Target, a LuxR family transcriptional regulator from Aeromonas (possibly a single domain of it): MRTIEFYLNNPIIEHDPGVLLVKDLHHRFIASNARFEDYSGIPPRELVGLTEHDMPWKDMADIYISYENDIISGLTYNIIAPLHGIKKVTMATQTKIIFDSHGIPAGTVSTSVPCDLNILDFTQITSGAPHGYSDLTKKESLILFLILKGKTRKDISEIADISNSSYDFHVRHIKQKIGAKTTAEIIPKAQQLGIDANVSIVIKLSG

Starting binder, a 113-residue nanobody, numbered sequentially along its chain: QVQLQESGGGLVQAGGSLRLSCAASGNTSGLILMGWYRQAPGKEREFVAAIGRGGQTFYADSVKGRFTISRDNAKNTVYLQMNSLKPEDTAVYYCASIVEGYWGQGTQVTVSS

The predicted pose of the binder on its target:
């Protein structure tokens, strides 16, 4: 693995099949490839020193920063998250620690590829959080996400590792919080509120 | 605010062992990486070891295999077990919160031949 010094001297990364990003310990961009510019609208040299708070997806910045801090601290997991830049895409992202030439933790390197949520194995989903609607608990957010993907009560109970009665409890609370009178109204009501499985949800994959 | 206090330094003969402790106090819940640096007279401060709140450990090449970093979360304390000590390990050892930039006052380690 290259050290951070290489990327400090080479902020333009020439190879992709996907997005490649290098950041320091304070989440400032160090290097990127042209694939990232397709979403950010910012060329690699101009990206240097900016953070996620400078991006079109700044509403999600704290989520990405929190993920990177987890990786720096020694946790290992991947995420699937929306990237709402010049174009809207869902990305599967892997992140690793990068070191300086003295072996000191110095930042992160991330690789991201477009991901189709419709083909995911939902048995590996550990959490979901709808962007822009904070009244839901983590469990409620996961259940709503699975409802929006068209999963049945049985499937959702298995995926979320809950009983059918616990499912019914959470759905009742979801309905109360989004203003839906019936379970059939959940999807159209969520859409009216701007809650969309492809737009607003960060999915943590167990590693 | 976080305060870091080192202890366990001292004089030891070459080949001996010491265990350093770093007690953290204050608002410690957000600390990402804790670690040790050392500085010998007339030299720049250098990295020794680090441990993340997720449990991963990192070591400088010069101490790998001889030093072990660990922590006790209940006591908010990070330890550096230093074995097979050499005169070259003589330095002031500083505890640090590496990302956040808090530093302890240092503890002297002296290894005699």
């Amino acid at each position: 693995m290259r050290t951070i010094e290489f990327y400090l001297n080479n902020p333009i990364i020439e190879h992709d099949p996907g997005v490649l990003l290098v950041k320091d310990l304070h989440h400032r961009f160090i290097a990127s490839n042209a694939r990232f510019e397709d979403y950010s609208g910012i060329p690699p040299r101009e990206l240097v020193g900016l953070t996620e708070h400078d991006m079109p997806w700044k509403d999600m910045a704290d989520i990405y920063i929190s993920y990177e801090n987890d990786i720096i601290s020694g946790l290992t997991y991947n995420i699937i998250a929306p990237l709402h830049g010049i174009k809207k895409v869902t990305m599967a992202t892997q992140t690793k620690i990068i070191f300086d030439s003295h072996g000191i933790p110095a930042g992160t390197v991330s690789t991201s590829v477009p991901c189709d949520l419709n083909i995911l194995d939902f048995t590996q989903i550990t959490s979901g959080a709808p962007h822009g609607y904070s009244d839901l608990t983590k469990k409620e957010s996961l259940i709503l996400f699975l409802i929006l993907k068209g999963k049945t009560r049985k499937d959702i109970s298995e995926i979320a590792d809950i009983s059918n009665s616990s499912y019914d409890f959470h759905v009742r609370h979801i309905k109360q919080k989004i203003g839906a009178k019936t379970t059939a109204e959940i999807i159209p009501k969520a859409q009216q509120l701007g809650i969309d499985a492809n737009v607003s949800i960060v999915i943590k994959l167990s590693g | 605010q976080v305060q870091l206090q080192e202890s366990g330094g001292g004089l030891v003969q070459a080949g001996g062992s010491l265990r350093l402790s770093c007690a953290a106090s204050g608002n410690t819940s957000g600390l990402i990486l804790m670690g040790w640096y050392r500085q010998a007279p007339g030299k720049e401060r250098e990295f020794v070891a680090a441990i993340g709140r997720g449990g991963q450990t990192f070591y400088a090449d010069s101490v790998k295999g001889r030093f072990t970093i660990s922590r006790d979360n209940a006591k908010n304390t990070v330890y550096l077990q230093m074995n097979s000590l050499k005169p070259e390990d003589t330095a002031v050892y500083y505890c640090a919160s590496i990302v956040e930039g808090y530093w302890g006052q240092g503890t002297q380690v002296t290894v005699s031949s």

The site on the target combines helical residues N69, I72 and S73, strand residues H27 and F99, and loop residues L25, H26, G74 and G103 to P105. At the start, the binder's CDR1 residues I32 and L33 rest on the helix, while CDR2 reaches from the helix end to target P105. Framework residue F47 covers target I104, and V99 in CDR3 meets target L25.

All structures and outcomes here are computed, and none has been checked by experiment. Each step mutates the best design so far, called the reference, which is initially the starting nanobody.

## Step 1: R53L

With R53L in CDR2, predicted affinity falls sharply. The binder's arginine forms a salt bridge with target D70, lies against target S73 and shares a backbone hydrogen bond with that serine. The leucine variant has no reliable docking arrangement. A long, charged side chain may suit this polar spot better than a branched hydrocarbon. R53 stays.

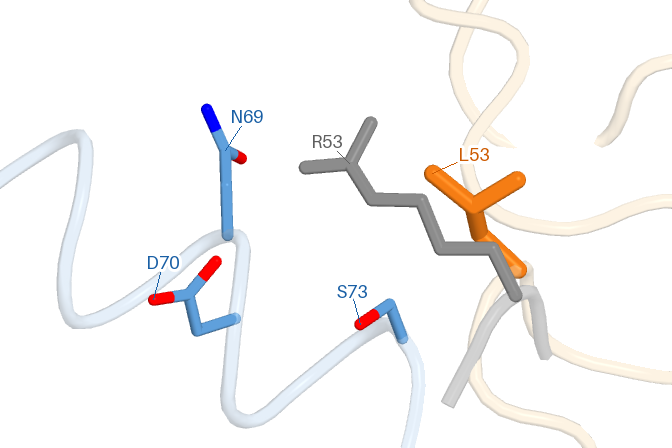
R53L beside target N69, D70 and S73, with the old side chain in gray, the new one in orange and target residues in blue. Only one of the repeated predictions is pictured each time, with dashes for its possible hydrogen bonds; a bond that most other predictions lack is treated as absent in the text.

## Step 2: G52N

G52N, also in CDR2, leaves computed binding essentially unchanged. Glycine only grazes target S73, whereas asparagine packs against it and hydrogen-bonds to the backbone of target I72. Meanwhile, binder R53 loses its salt bridge and binder F58 loses touch with target I97, so gains and losses may cancel. The bridge is evidently dispensable here, which makes it an incomplete explanation for step 1. The reference stands.

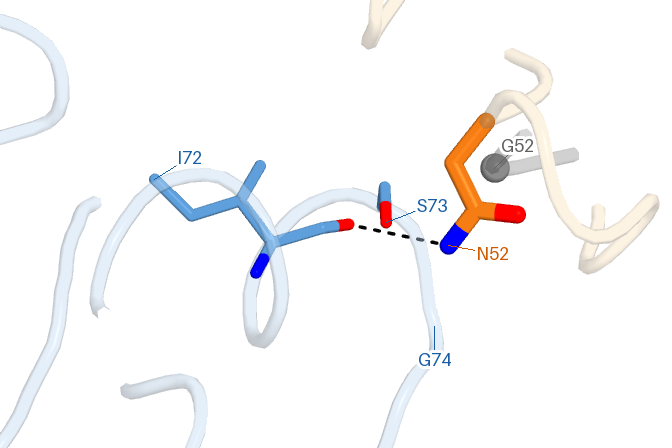
G52N with target I72, S73 and G74.

## Step 3: E100S

Computed binding drops steeply with E100S in CDR3. The binder's glutamate has no persistent contact with the target, yet the serine variant cannot be placed with confidence. The contacts do not explain this, and the mutation is discarded.

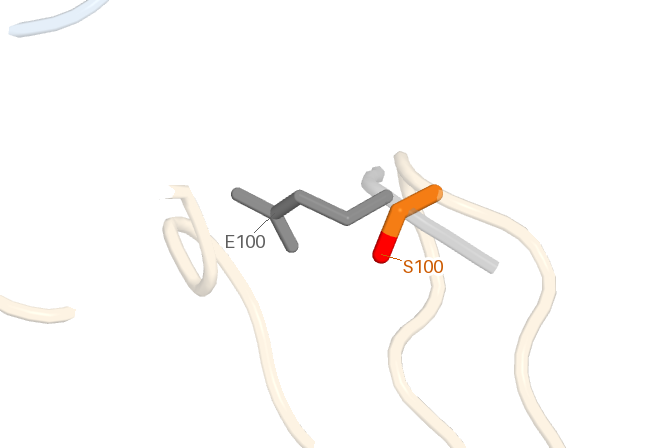
E100S, with no target residue close enough to be drawn.

## Step 4: G52N and G54A

Pairing G52N with G54A in CDR2 raises predicted affinity. N52 makes the same contacts as in step 2, with the same losses at binder R53 and F58. A54 keeps glycine's backbone hydrogen bond to target S73 and adds packing against target G74.

Because G52N alone is neutral, the gain points to the alanine, at least alongside N52. Its methyl group can sit close to a target glycine and may also stiffen the binder's loop. The double mutant becomes the reference.

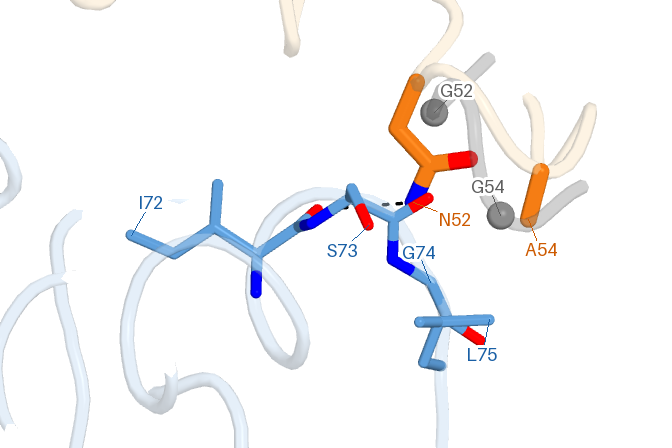
G52N and G54A near target I72, S73, G74 and L75.

## Step 5: V99L

V99L in CDR3 is far inferior by the score. In the reference, the binder's valine leans on target L25 while its backbone hydrogen-bonds to target H26. Leucine yields no trustworthy model of the complex. Both residues are hydrophobic, so shape is the likelier issue: valine branches right next to the backbone, and leucine one carbon farther out. Valine is retained.

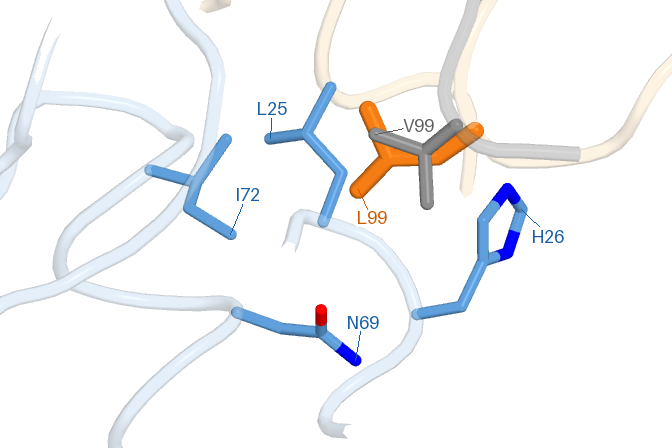
V99L among target L25, H26, N69 and I72.

## Step 6: F58L

Predicted affinity falls a long way with F58L in CDR2. The binder's phenylalanine packs against target F99 and P105, and with leucine the docking becomes uncertain. Aromatic rings pair well with proline and with one another, so leucine probably lacks the broad, flat face this patch favors. The reference is unchanged.

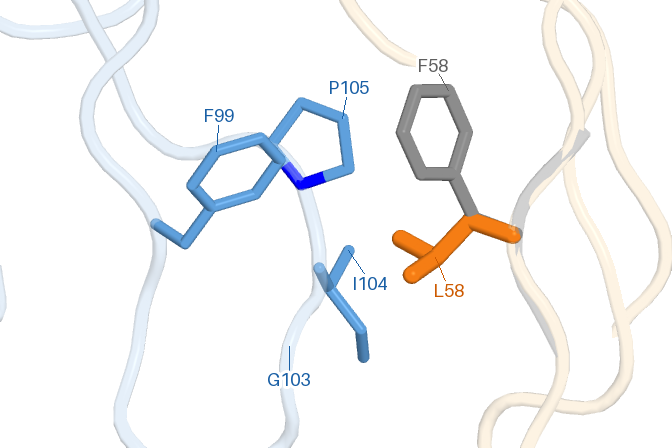
F58L, laid onto the earlier design's pose, with target F99, G103, I104 and P105.

## Step 7: N52D

N52D sends computed binding far down. The binder's asparagine touches target S73 and hydrogen-bonds to the backbone of target I72, while the aspartate variant finds no dependable position. Aspartate has almost the same shape, but it is negatively charged and cannot donate a side-chain hydrogen bond. It would plausibly be repelled by the backbone carbonyls at a helix end, a penalty the original glycine avoids. N52 remains.

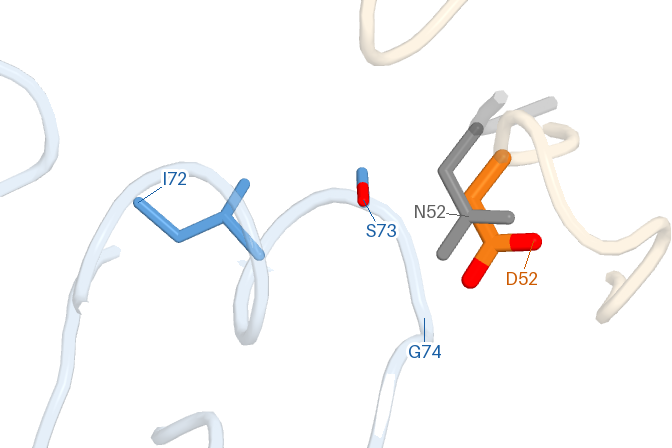
N52D next to target I72, S73 and G74.

## Step 8: A54L

A54L brings a large fall in predicted affinity. The binder keeps its backbone hydrogen bond to target S73, and packing spreads from target G74 to include S73 and L75. The contacts alone therefore do not account for the loss. A bulky side chain may strain a fit that a methyl group completes, and alanine is kept.

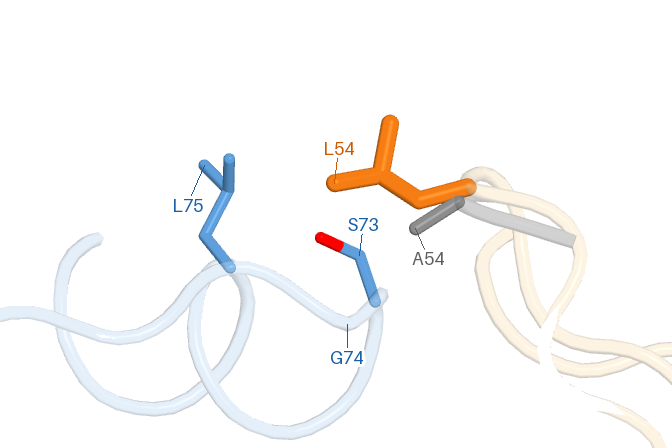
A54L against target S73, G74 and L75.

## Step 9: F58W

Computed binding goes up with F58W. Where the binder's phenylalanine touches target F99 and P105, tryptophan packs steadily on P105 alone. Binder L33 shifts from target P105 to L25, and binder R53 loses its backbone hydrogen bond to target S73.

These exchanges give no obvious reason for the gain. A wider ring may cover the proline better, consistent with the poor result for leucine at this position. The W58 design is the new reference.

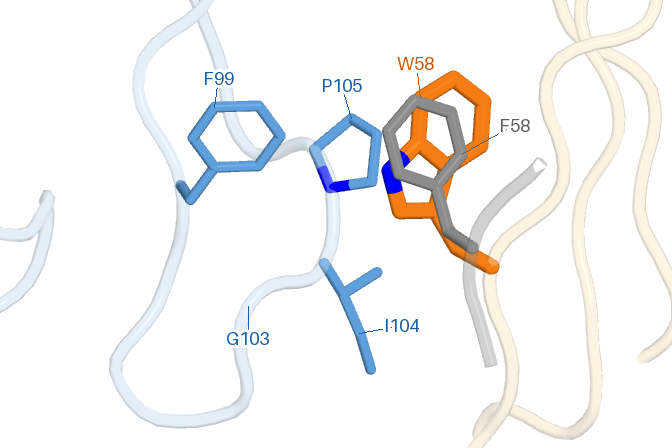
F58W with target F99, G103, I104 and P105.

## Step 10: E100S

Applied to the current reference, E100S is inferior by the score, though less severely than in step 3. Neither glutamate nor serine holds a lasting contact with the target. A loss in both backgrounds suggests an indirect role for the binder's E100, perhaps in loop shape or overall charge, so it stays.

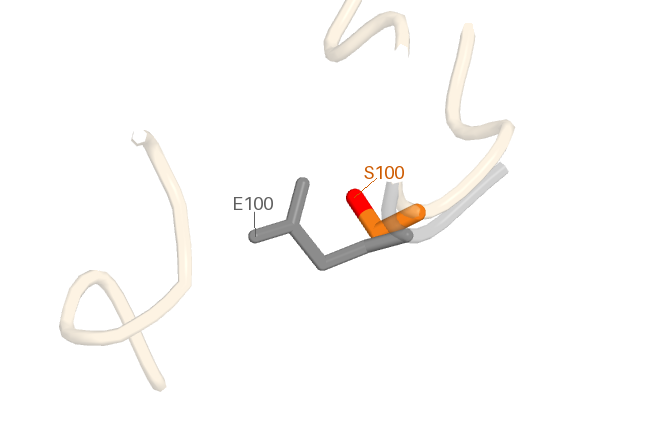
E100S in the current reference, with no target residue within drawing range.

## Step 11: W58L and I98Y

When W58L in CDR2 is combined with I98Y in CDR3, predicted affinity falls heavily. In the reference, binder W58 covers target P105 and binder I98 just brushes target L25 and H26. The double mutant has no convincing bound arrangement. Leucine at position 58 is already damaging in step 6 and could suffice here, so the tyrosine cannot be judged separately. Neither mutation is kept.

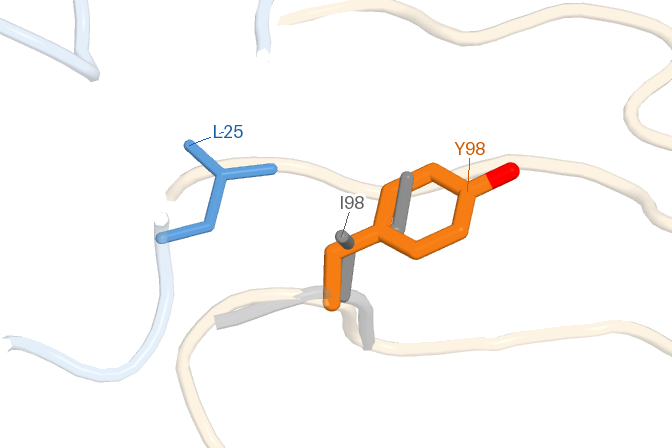
I98Y, laid onto the earlier design's pose, near target L25.

## Step 12: V99S

V99S lowers computed binding. The binder's valine now packs on target I72 and still hydrogen-bonds through its backbone to target H26. Serine preserves the bond but gives up the packing, presumably because it is too small and polar to cover an isoleucine. The reference holds.

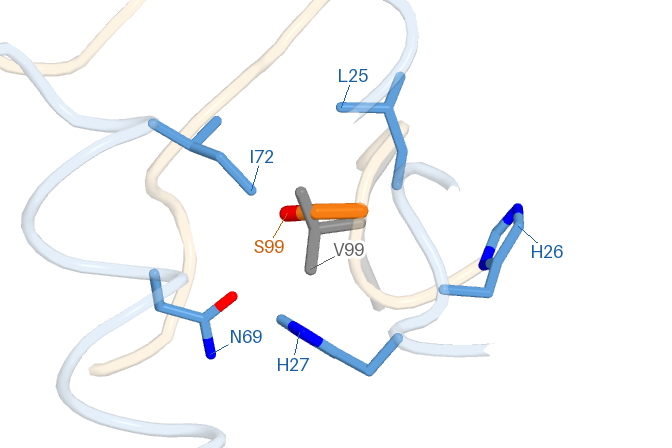
V99S amid target L25, H26, H27, N69 and I72.

## Step 13: V99E

By the score, V99E is inferior to the reference. Glutamate keeps the backbone bond to target H26 and packs on target L25 instead of I72, while binder L33 regains target P105. A charge beside hydrophobic residues may be costly. Taken with leucine and serine, the result suggests that this position favors valine's compact, nonpolar shape, and V99 stays.

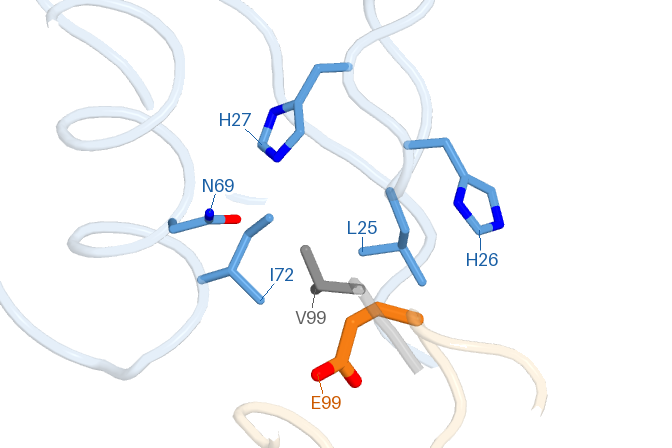
V99E amid target L25, H26, H27, N69 and I72.

## Step 14: I32M

Predicted affinity falls markedly with I32M in CDR1. The binder's isoleucine nestles against N69, I72 and S73 on the target helix, whereas the methionine variant cannot be docked reliably. A short, branched side chain probably fits this surface better than a long, flexible one. I32 is retained.

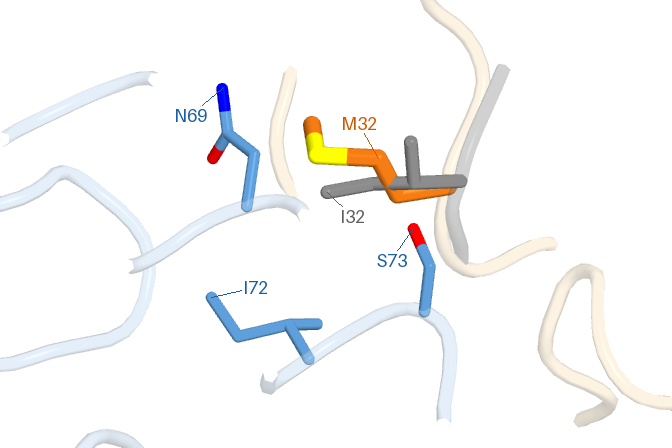
I32M facing target N69, I72 and S73.

## Step 15: I98M

I98M in CDR3 is superior by the score. The binder's isoleucine makes only glancing contact with target L25 and H26, while methionine packs properly on L25. Its extra reach and flexibility seem useful here, where there is a gap to close. This design becomes the reference.

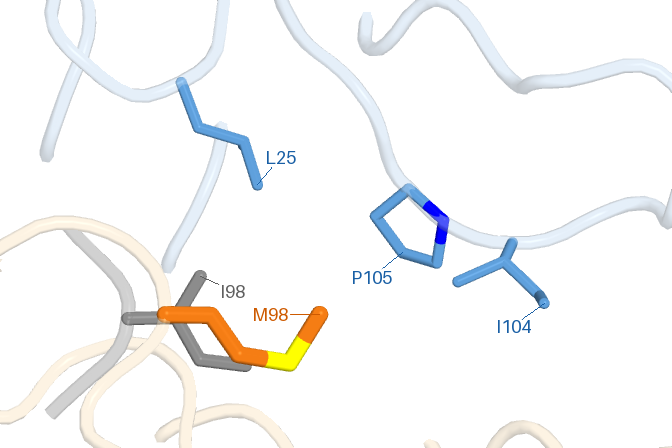
I98M with target L25, I104 and P105.

## What the target favors

The best design carries G52N, G54A, F58W and I98M. It is far superior to the start by the score, and its interface is modelled with confidence.

Final sequence: QVQLQESGGGLVQAGGSLRLSCAASGNTSGLILMGWYRQAPGKEREFVAAINRAGQTWYADSVKGRFTISRDNAKNTVYLQMNSLKPEDTAVYYCASMVEGYWGQGTQVTVSS

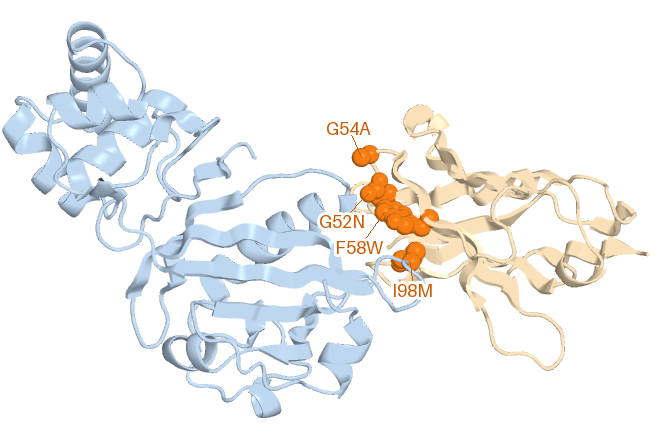
The final complex, with the target in pale blue, the binder in pale orange and side chains that differ from the start as orange spheres.

At the target's helix, the predictions favor a branched I32 against N69, I72 and S73, a neutral N52 bonded to the I72 backbone, and a small A54 that packs on G74 and bonds to the S73 backbone. Around target L25, they favor a flexible M98 and a compact V99, which also touches I72 and hydrogen-bonds to H26. Binder L33 spans target L25 and I72. Target F99 and P105 suit a broad aromatic ring, and W58 touches both in the final model, while binder F47 covers target I104.

The predictions disfavor aspartate at binder position 52, leucine at 53, 54 or 58, methionine at 32, and leucine, serine or glutamate at 99. They also favor keeping binder E100, although it makes no steady contact. Across this site, well-matched shape appears to matter more than added bulk or extra contacts.